Tuning a minibinder to a Streptomycetaceae acyl carrier protein

The target was an acyl carrier protein from Streptomycetaceae, a type of small protein that holds growing acyl chains during biosynthesis. Its binding site was mostly helical, with a hydrophobic patch set among acidic and polar side chains.

Target sequence: MTEHPTTTAGLTPDVEDLLVRELRVKPEALAADATLEEAGLDSLSLVELSVMLSELLDSKVSEDEIHDARTVGGLAVLVENKRRGR

Starting 93-residue binder: SSFRERVRAFREAFHRELGKLTVALLRESGDPDAPEVVELREAAREIDRFLKENPEADVEEIKELVKEKEEEAKFPRIKEKLRAFIEYLESLQ

A model of the two together, with the target as the first chain:
């Protein structure tokens, strides 16, 4: 399905860089089945992530949508869905 | 609405406003290690941790912590934002 390089969890390089560099998520914590909490994202970082993803994708990504994704893999699916809905 | 609903509304406004400011600061500097970004994130997380660990804290306890962070803050925008939250908390009393 994805023809472009993705990480283990299905994240594209730009989203992975955002998580690792700007939100200080450890790269080894980005397993697809890791919960966002296990990856090190707390309530505040989810708000920051909402803003950052909305900017990156030029599409509204709400805190509730991120919370409902539950896992890093779920987040990757959310991002892909937003890109297609453009 | 109940006291718990008002605290939840405060927490949501707090998270939203500080999260937006954090991203704005990140975009200005391009550096997550910029001192203003670090100070804001540290203050915000300490307050958030207190709220999570003390769900029955009263407004005075919350306000005392926010005042401490406001007094410690070195950057004017952070002090101003924390002061606004102190005023909001005072309005709940």
């Amino acid at each position: 399905m994805t023809e472009h390089p993705t990480t283990t969890a299905g994240l594209t390089p730009d989203v992975e860089d955002l998580l690792v560099r700007e939100l200080r998520v450890k790269p080894e914590a980005l397993a697809a089945d890791a919960t966002l909490e296990e990856a090190g994202l707390d309530s505040l970082s989810l708000v920051e992530l909402s803003v950052m993803l909305s900017e990156l994708l030029d599409s509204k990504v709400s805190e509730d949508e991120i919370h409902d994704a539950r896992t890093v893999g779920g987040l990757a699916v959310l991002v892909e869905n937003k890109r297609r809905g453009r | 609405s109940s006291f718990r609903e008002r605290v939840r509304a405060f927490r949501e406004a707090f998270h939203r406003e500080l999260g937006k400011l954090t991203v704005a600061l990140l975009r200005e500097s391009g550096d997550p290690d910029a001192p203003e970004v670090v100070e804001l994130r540290e203050a915000a997380r300490e307050i958030d941790r207190f709220l999570k660990e003390n769900p029955e804290a009263d407004v005075e306890e919350i306000k005392e912590l926010v005042k401490e962070k406001e007094e410690e803050a070195k950057f004017p925008r952070i002090k101003e934002k924390l002061r606004a939250f102190i005023e909001y908390l005072e309005s709940l009393q």

The binder's first helix lay against target Glu48, Val51 and Met52, its second helix met target Asp42, Ser43 and Leu44, and the loop between them reached target Arg21 and Arg24. All structures and binding changes came from computer predictions, with no laboratory measurement. Each round made one substitution in the baseline, the best design up to that point.

1. The substitution p.Arg27Tyr was predicted to destabilize the complex severely. Binder Arg27, in the first helix, had formed salt bridges with target Glu22 and Glu55. Tyrosine hydrogen-bonded to and packed against Glu55, but lost Glu22. A neutral ring seemed a poor replacement for a charge shared between two carboxylates.

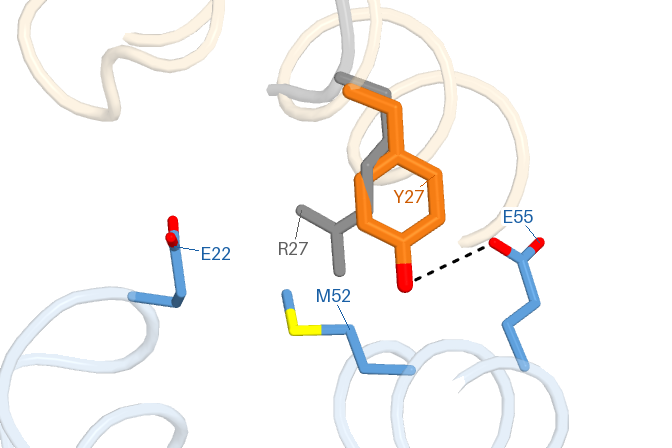
The p.Arg27Tyr substitution near target Glu22, Met52 and Glu55, with the old side chain gray, the new one orange and target residues blue. In every panel, a dashed line is a polar contact in that particular model; the discussion ignores those that don't recur across predictions.

2. With p.Leu26Glu, the prediction was a large destabilization. Binder Leu26, also in the first helix, had only grazed target Met52, and the variant could not be placed reliably on the target. A negative charge may have been unwelcome near that methionine and target Glu22 and Glu48.

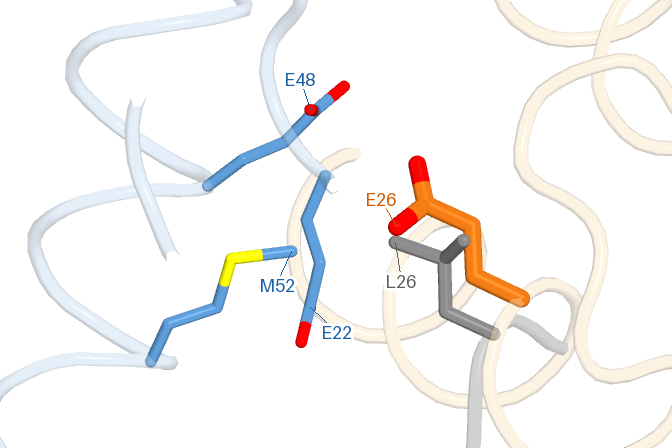
The p.Leu26Glu substitution with target Glu22, Glu48 and Met52.

3. Introducing p.Val23Tyr was predicted to leave the complex much less stable. Binder Val23 had nestled against target Glu48, Val51 and Met52, whereas the tyrosine variant had no dependable binding mode. The ring was probably too big for a space that valine already filled.

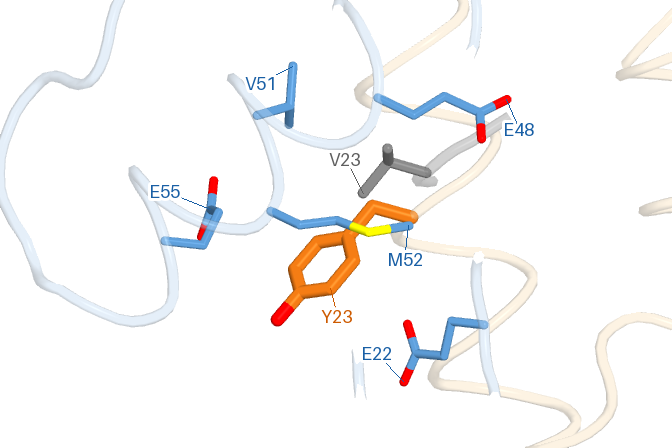
The p.Val23Tyr substitution among target Glu22, Glu48, Val51, Met52 and Glu55.

4. In the second helix, p.Ala44Leu was predicted to destabilize the complex. Binder Ala44 had made only glancing contact with target Leu44. The new leucine packed against it, but binder Val23 lost its packing on target Glu48, suggesting that the extra bulk disturbed the fit elsewhere.

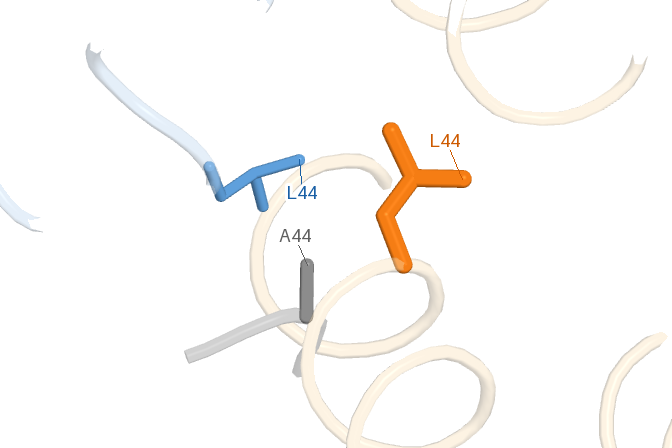
The p.Ala44Leu substitution beside target Leu44.

5. Predicted stability was essentially unchanged by p.Lys52Arg. Binder Lys52, further along the second helix, had hydrogen-bonded to target Ser43, while arginine found no lasting partner. That bond appeared to contribute little, and the baseline was kept.

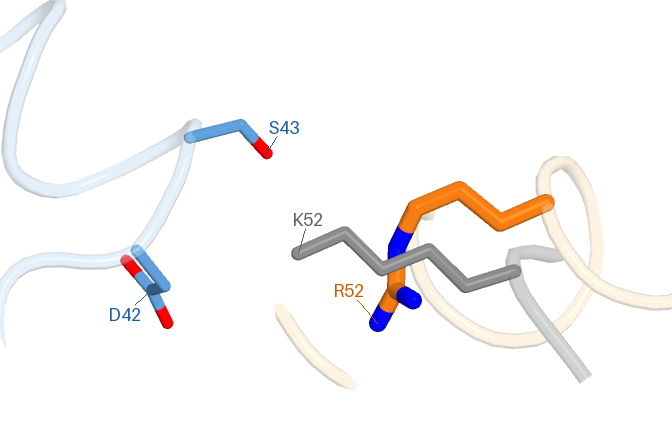
The p.Lys52Arg substitution with target Asp42 and Ser43.

6. A large predicted destabilization followed p.Arg27Gln. In place of the binder arginine's two salt bridges, glutamine offered a hydrogen bond to target Glu55 alone. As with tyrosine, a neutral donor was apparently not enough for this acidic spot.

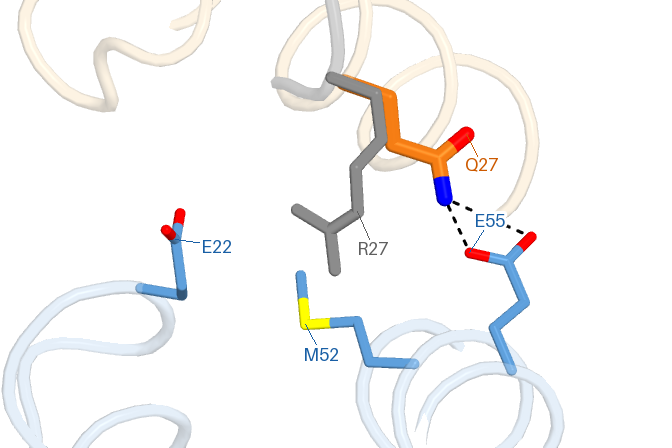
The p.Arg27Gln substitution with target Glu22, Met52 and Glu55.

7. The substitution p.Arg11Gln was predicted to be neutral and was not retained. Neither side chain at this first-helix position touched the target consistently, which probably explained why the charge could be removed at no evident cost.

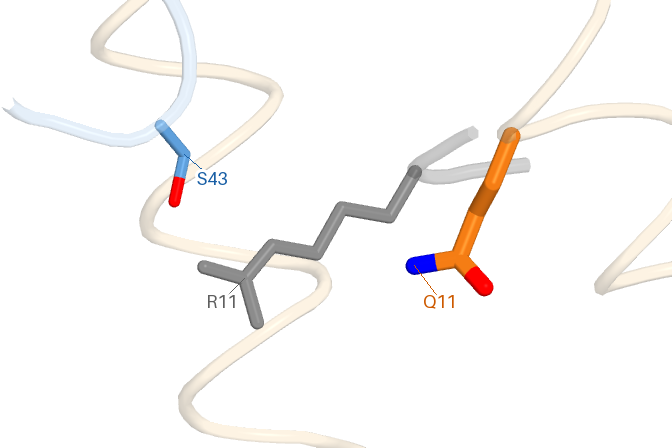
The p.Arg11Gln substitution with target Ser43.

8. With p.Arg41His, the complex was predicted to be greatly destabilized. From the second helix, binder Arg41 had formed a salt bridge with target Glu48 and a hydrogen bond to the backbone of target Glu22, despite lying near the positive target Arg24. The histidine variant's placement was uncertain. Shorter and mostly uncharged, histidine was unlikely to replace both bonds.

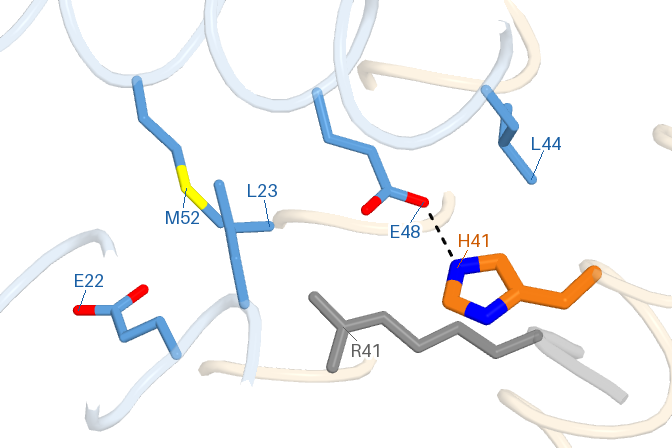
The p.Arg41His substitution among target Glu22, Leu23, Leu44, Glu48 and Met52.

9. In the loop, p.Pro32Asp was predicted to destabilize the complex sharply. Binder Pro32 had made a backbone hydrogen bond to target Arg24. Although aspartate might seem to suit nearby arginines, no trustworthy arrangement emerged. Proline's rigidity may have held the loop in shape.

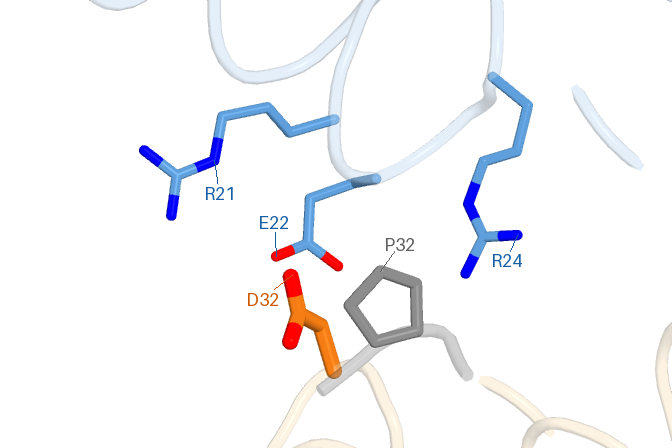
The p.Pro32Asp substitution with target Arg21, Glu22 and Arg24.

10. The prediction for p.Gly19Tyr was a steep loss of stability. Binder Gly19, in the first helix, had just brushed target Val47 and Glu48, and the variant did not dock convincingly. An aromatic ring probably needed more room than the gap provided.

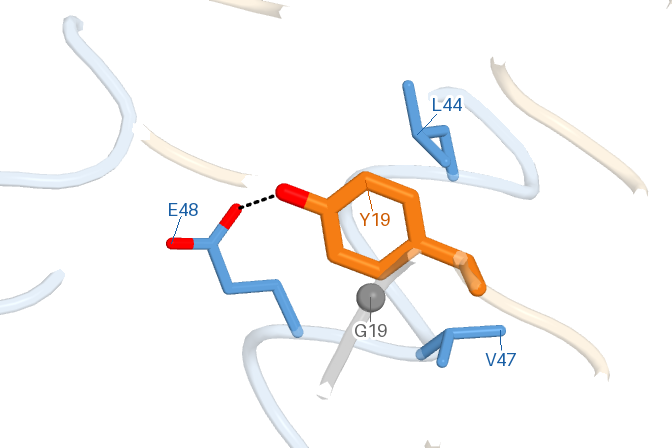
The p.Gly19Tyr substitution facing target Leu44, Val47 and Glu48.

11. The substitution p.Lys52Asn made no appreciable difference to predicted stability. Like arginine, asparagine gave up the hydrogen bond to target Ser43 and made no persistent contact. Neither that bond nor the charge seemed essential, and the baseline stayed.

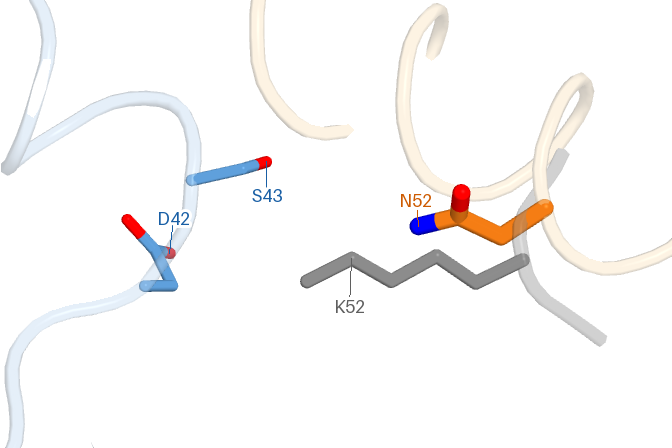
The p.Lys52Asn substitution with target Asp42 and Ser43.

12. The substitution p.Arg27Lys was predicted to destabilize the complex heavily. Lysine kept the salt bridge to target Glu55 but not the one to target Glu22. All three replacements had lost Glu22, implying that charge alone was insufficient and that arginine's long, forked side chain was needed to span both glutamates.

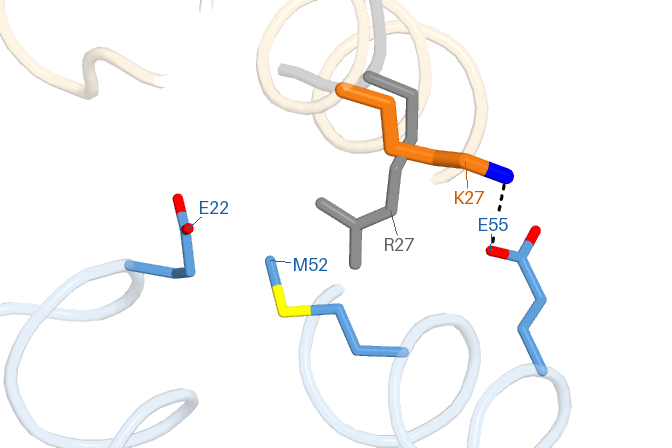
The p.Arg27Lys substitution with target Glu22, Met52 and Glu55.

13. With p.Gly19Leu, modelled stability fell a long way. The glycine's faint contact with target Val47 and Glu48 gave way to an unresolved binding mode. Leucine suited the valine chemically but, like tyrosine, was presumably too large.

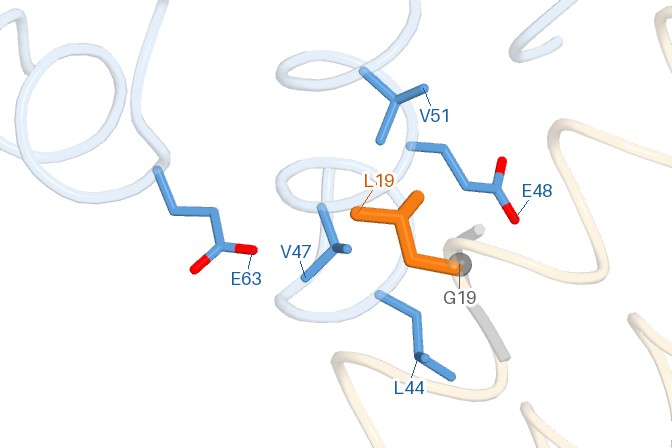
The p.Gly19Leu variant laid onto the earlier design's pose, with target Leu44, Val47, Glu48, Val51 and Glu63.

14. The substitution p.Gly19Ala was predicted to stabilize the complex and became the new baseline. Alanine packed against target Val47 and Glu48, which glycine had scarcely reached. A single methyl group apparently filled a gap too small for leucine or tyrosine, and alanine's preference for helices may also have helped.

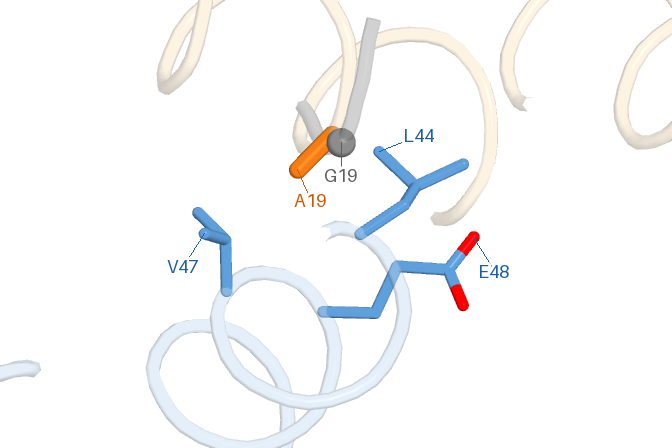
The p.Gly19Ala substitution facing target Leu44, Val47 and Glu48.

15. Added to this baseline, p.Arg45Pro was predicted to be strongly destabilizing. Binder Arg45 had paired with target Asp42 and packed against target Leu44. Proline kept the packing, and binder His15 gained contact with the same leucine, but the salt bridge vanished. Proline could also have distorted the second helix, so the two possible causes could not be separated.

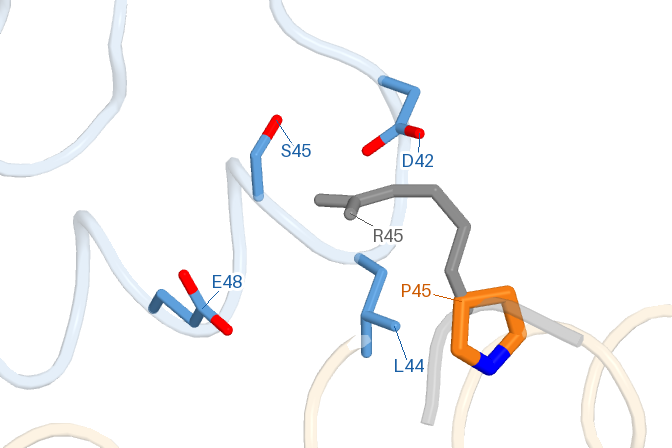
The p.Arg45Pro substitution with target Asp42, Leu44, Ser45 and Glu48.

16. Greater stability was predicted for p.His15Arg, which joined p.Gly19Ala in the baseline. Binder His15, in the first helix, had by then been resting on target Val47. Arginine instead formed a hydrogen bond with target Ser43 and a salt bridge with target Glu63. Binder Arg16 gave up its own bridge to Glu63, packing on target Val51 and hydrogen-bonding to target Ser54, while binder Arg27 gained packing on target Glu22. The benefit may have come from this wider rearrangement as well as from arginine's reach.

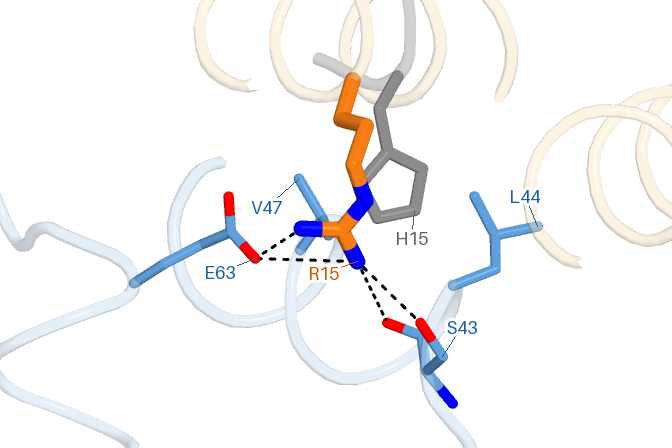
The p.His15Arg substitution with target Ser43, Leu44, Val47 and Glu63.

17. Tried again on the updated baseline, p.Ala44Leu was predicted to destabilize the complex by a wide margin. Binder Ala44 now packed against target Leu44, yet leucine hardly reached it. Binder Thr22 lost its hydrogen bond to target Glu48, and binder Lys52 its packing on target Ser43. As in round 4, the larger side chain seemed to unsettle contacts elsewhere.

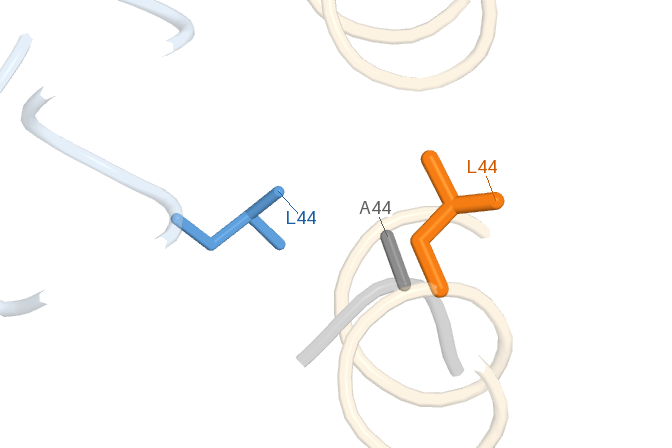
The p.Ala44Leu substitution on the updated baseline, beside target Leu44.

The best design was p.His15Arg/p.Gly19Ala. It was predicted to form a far more stable complex than the starting binder, with a confidently modelled interface.

Final sequence: SSFRERVRAFREAFRRELAKLTVALLRESGDPDAPEVVELREAAREIDRFLKENPEADVEEIKELVKEKEEEAKFPRIKEKLRAFIEYLESLQ

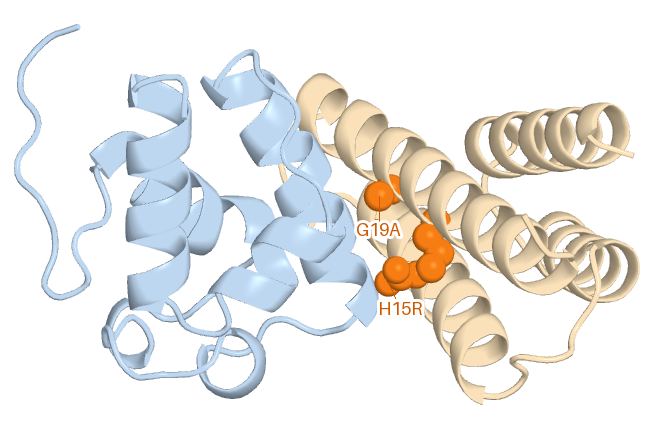
The final complex, with the target pale blue, the binder pale orange and the side chains changed by p.His15Arg/p.Gly19Ala as orange spheres.

For this target, the predictions favored compact hydrophobic side chains at the center of the interface. Binder Ala19 fitted against target Val47 and Glu48, binder Val23 against target Glu48, Val51 and Met52, and binder Ala44 against target Leu44.

Around that center, they favored arginines reaching the target's acids: binder Arg15 to Glu63, Arg27 to both Glu22 and Glu55, Arg41 to Glu48, and Arg45 to Asp42. They also favored keeping binder Leu26 and the loop's Pro32, while positions 11 and 52 tolerated the polar replacements tried.

The changes to avoid, by these predictions, were bulky side chains at binder positions 19, 23 and 44, an acid at 26 or 32, histidine at 41, proline at 45, and replacement of Arg27, even by lysine.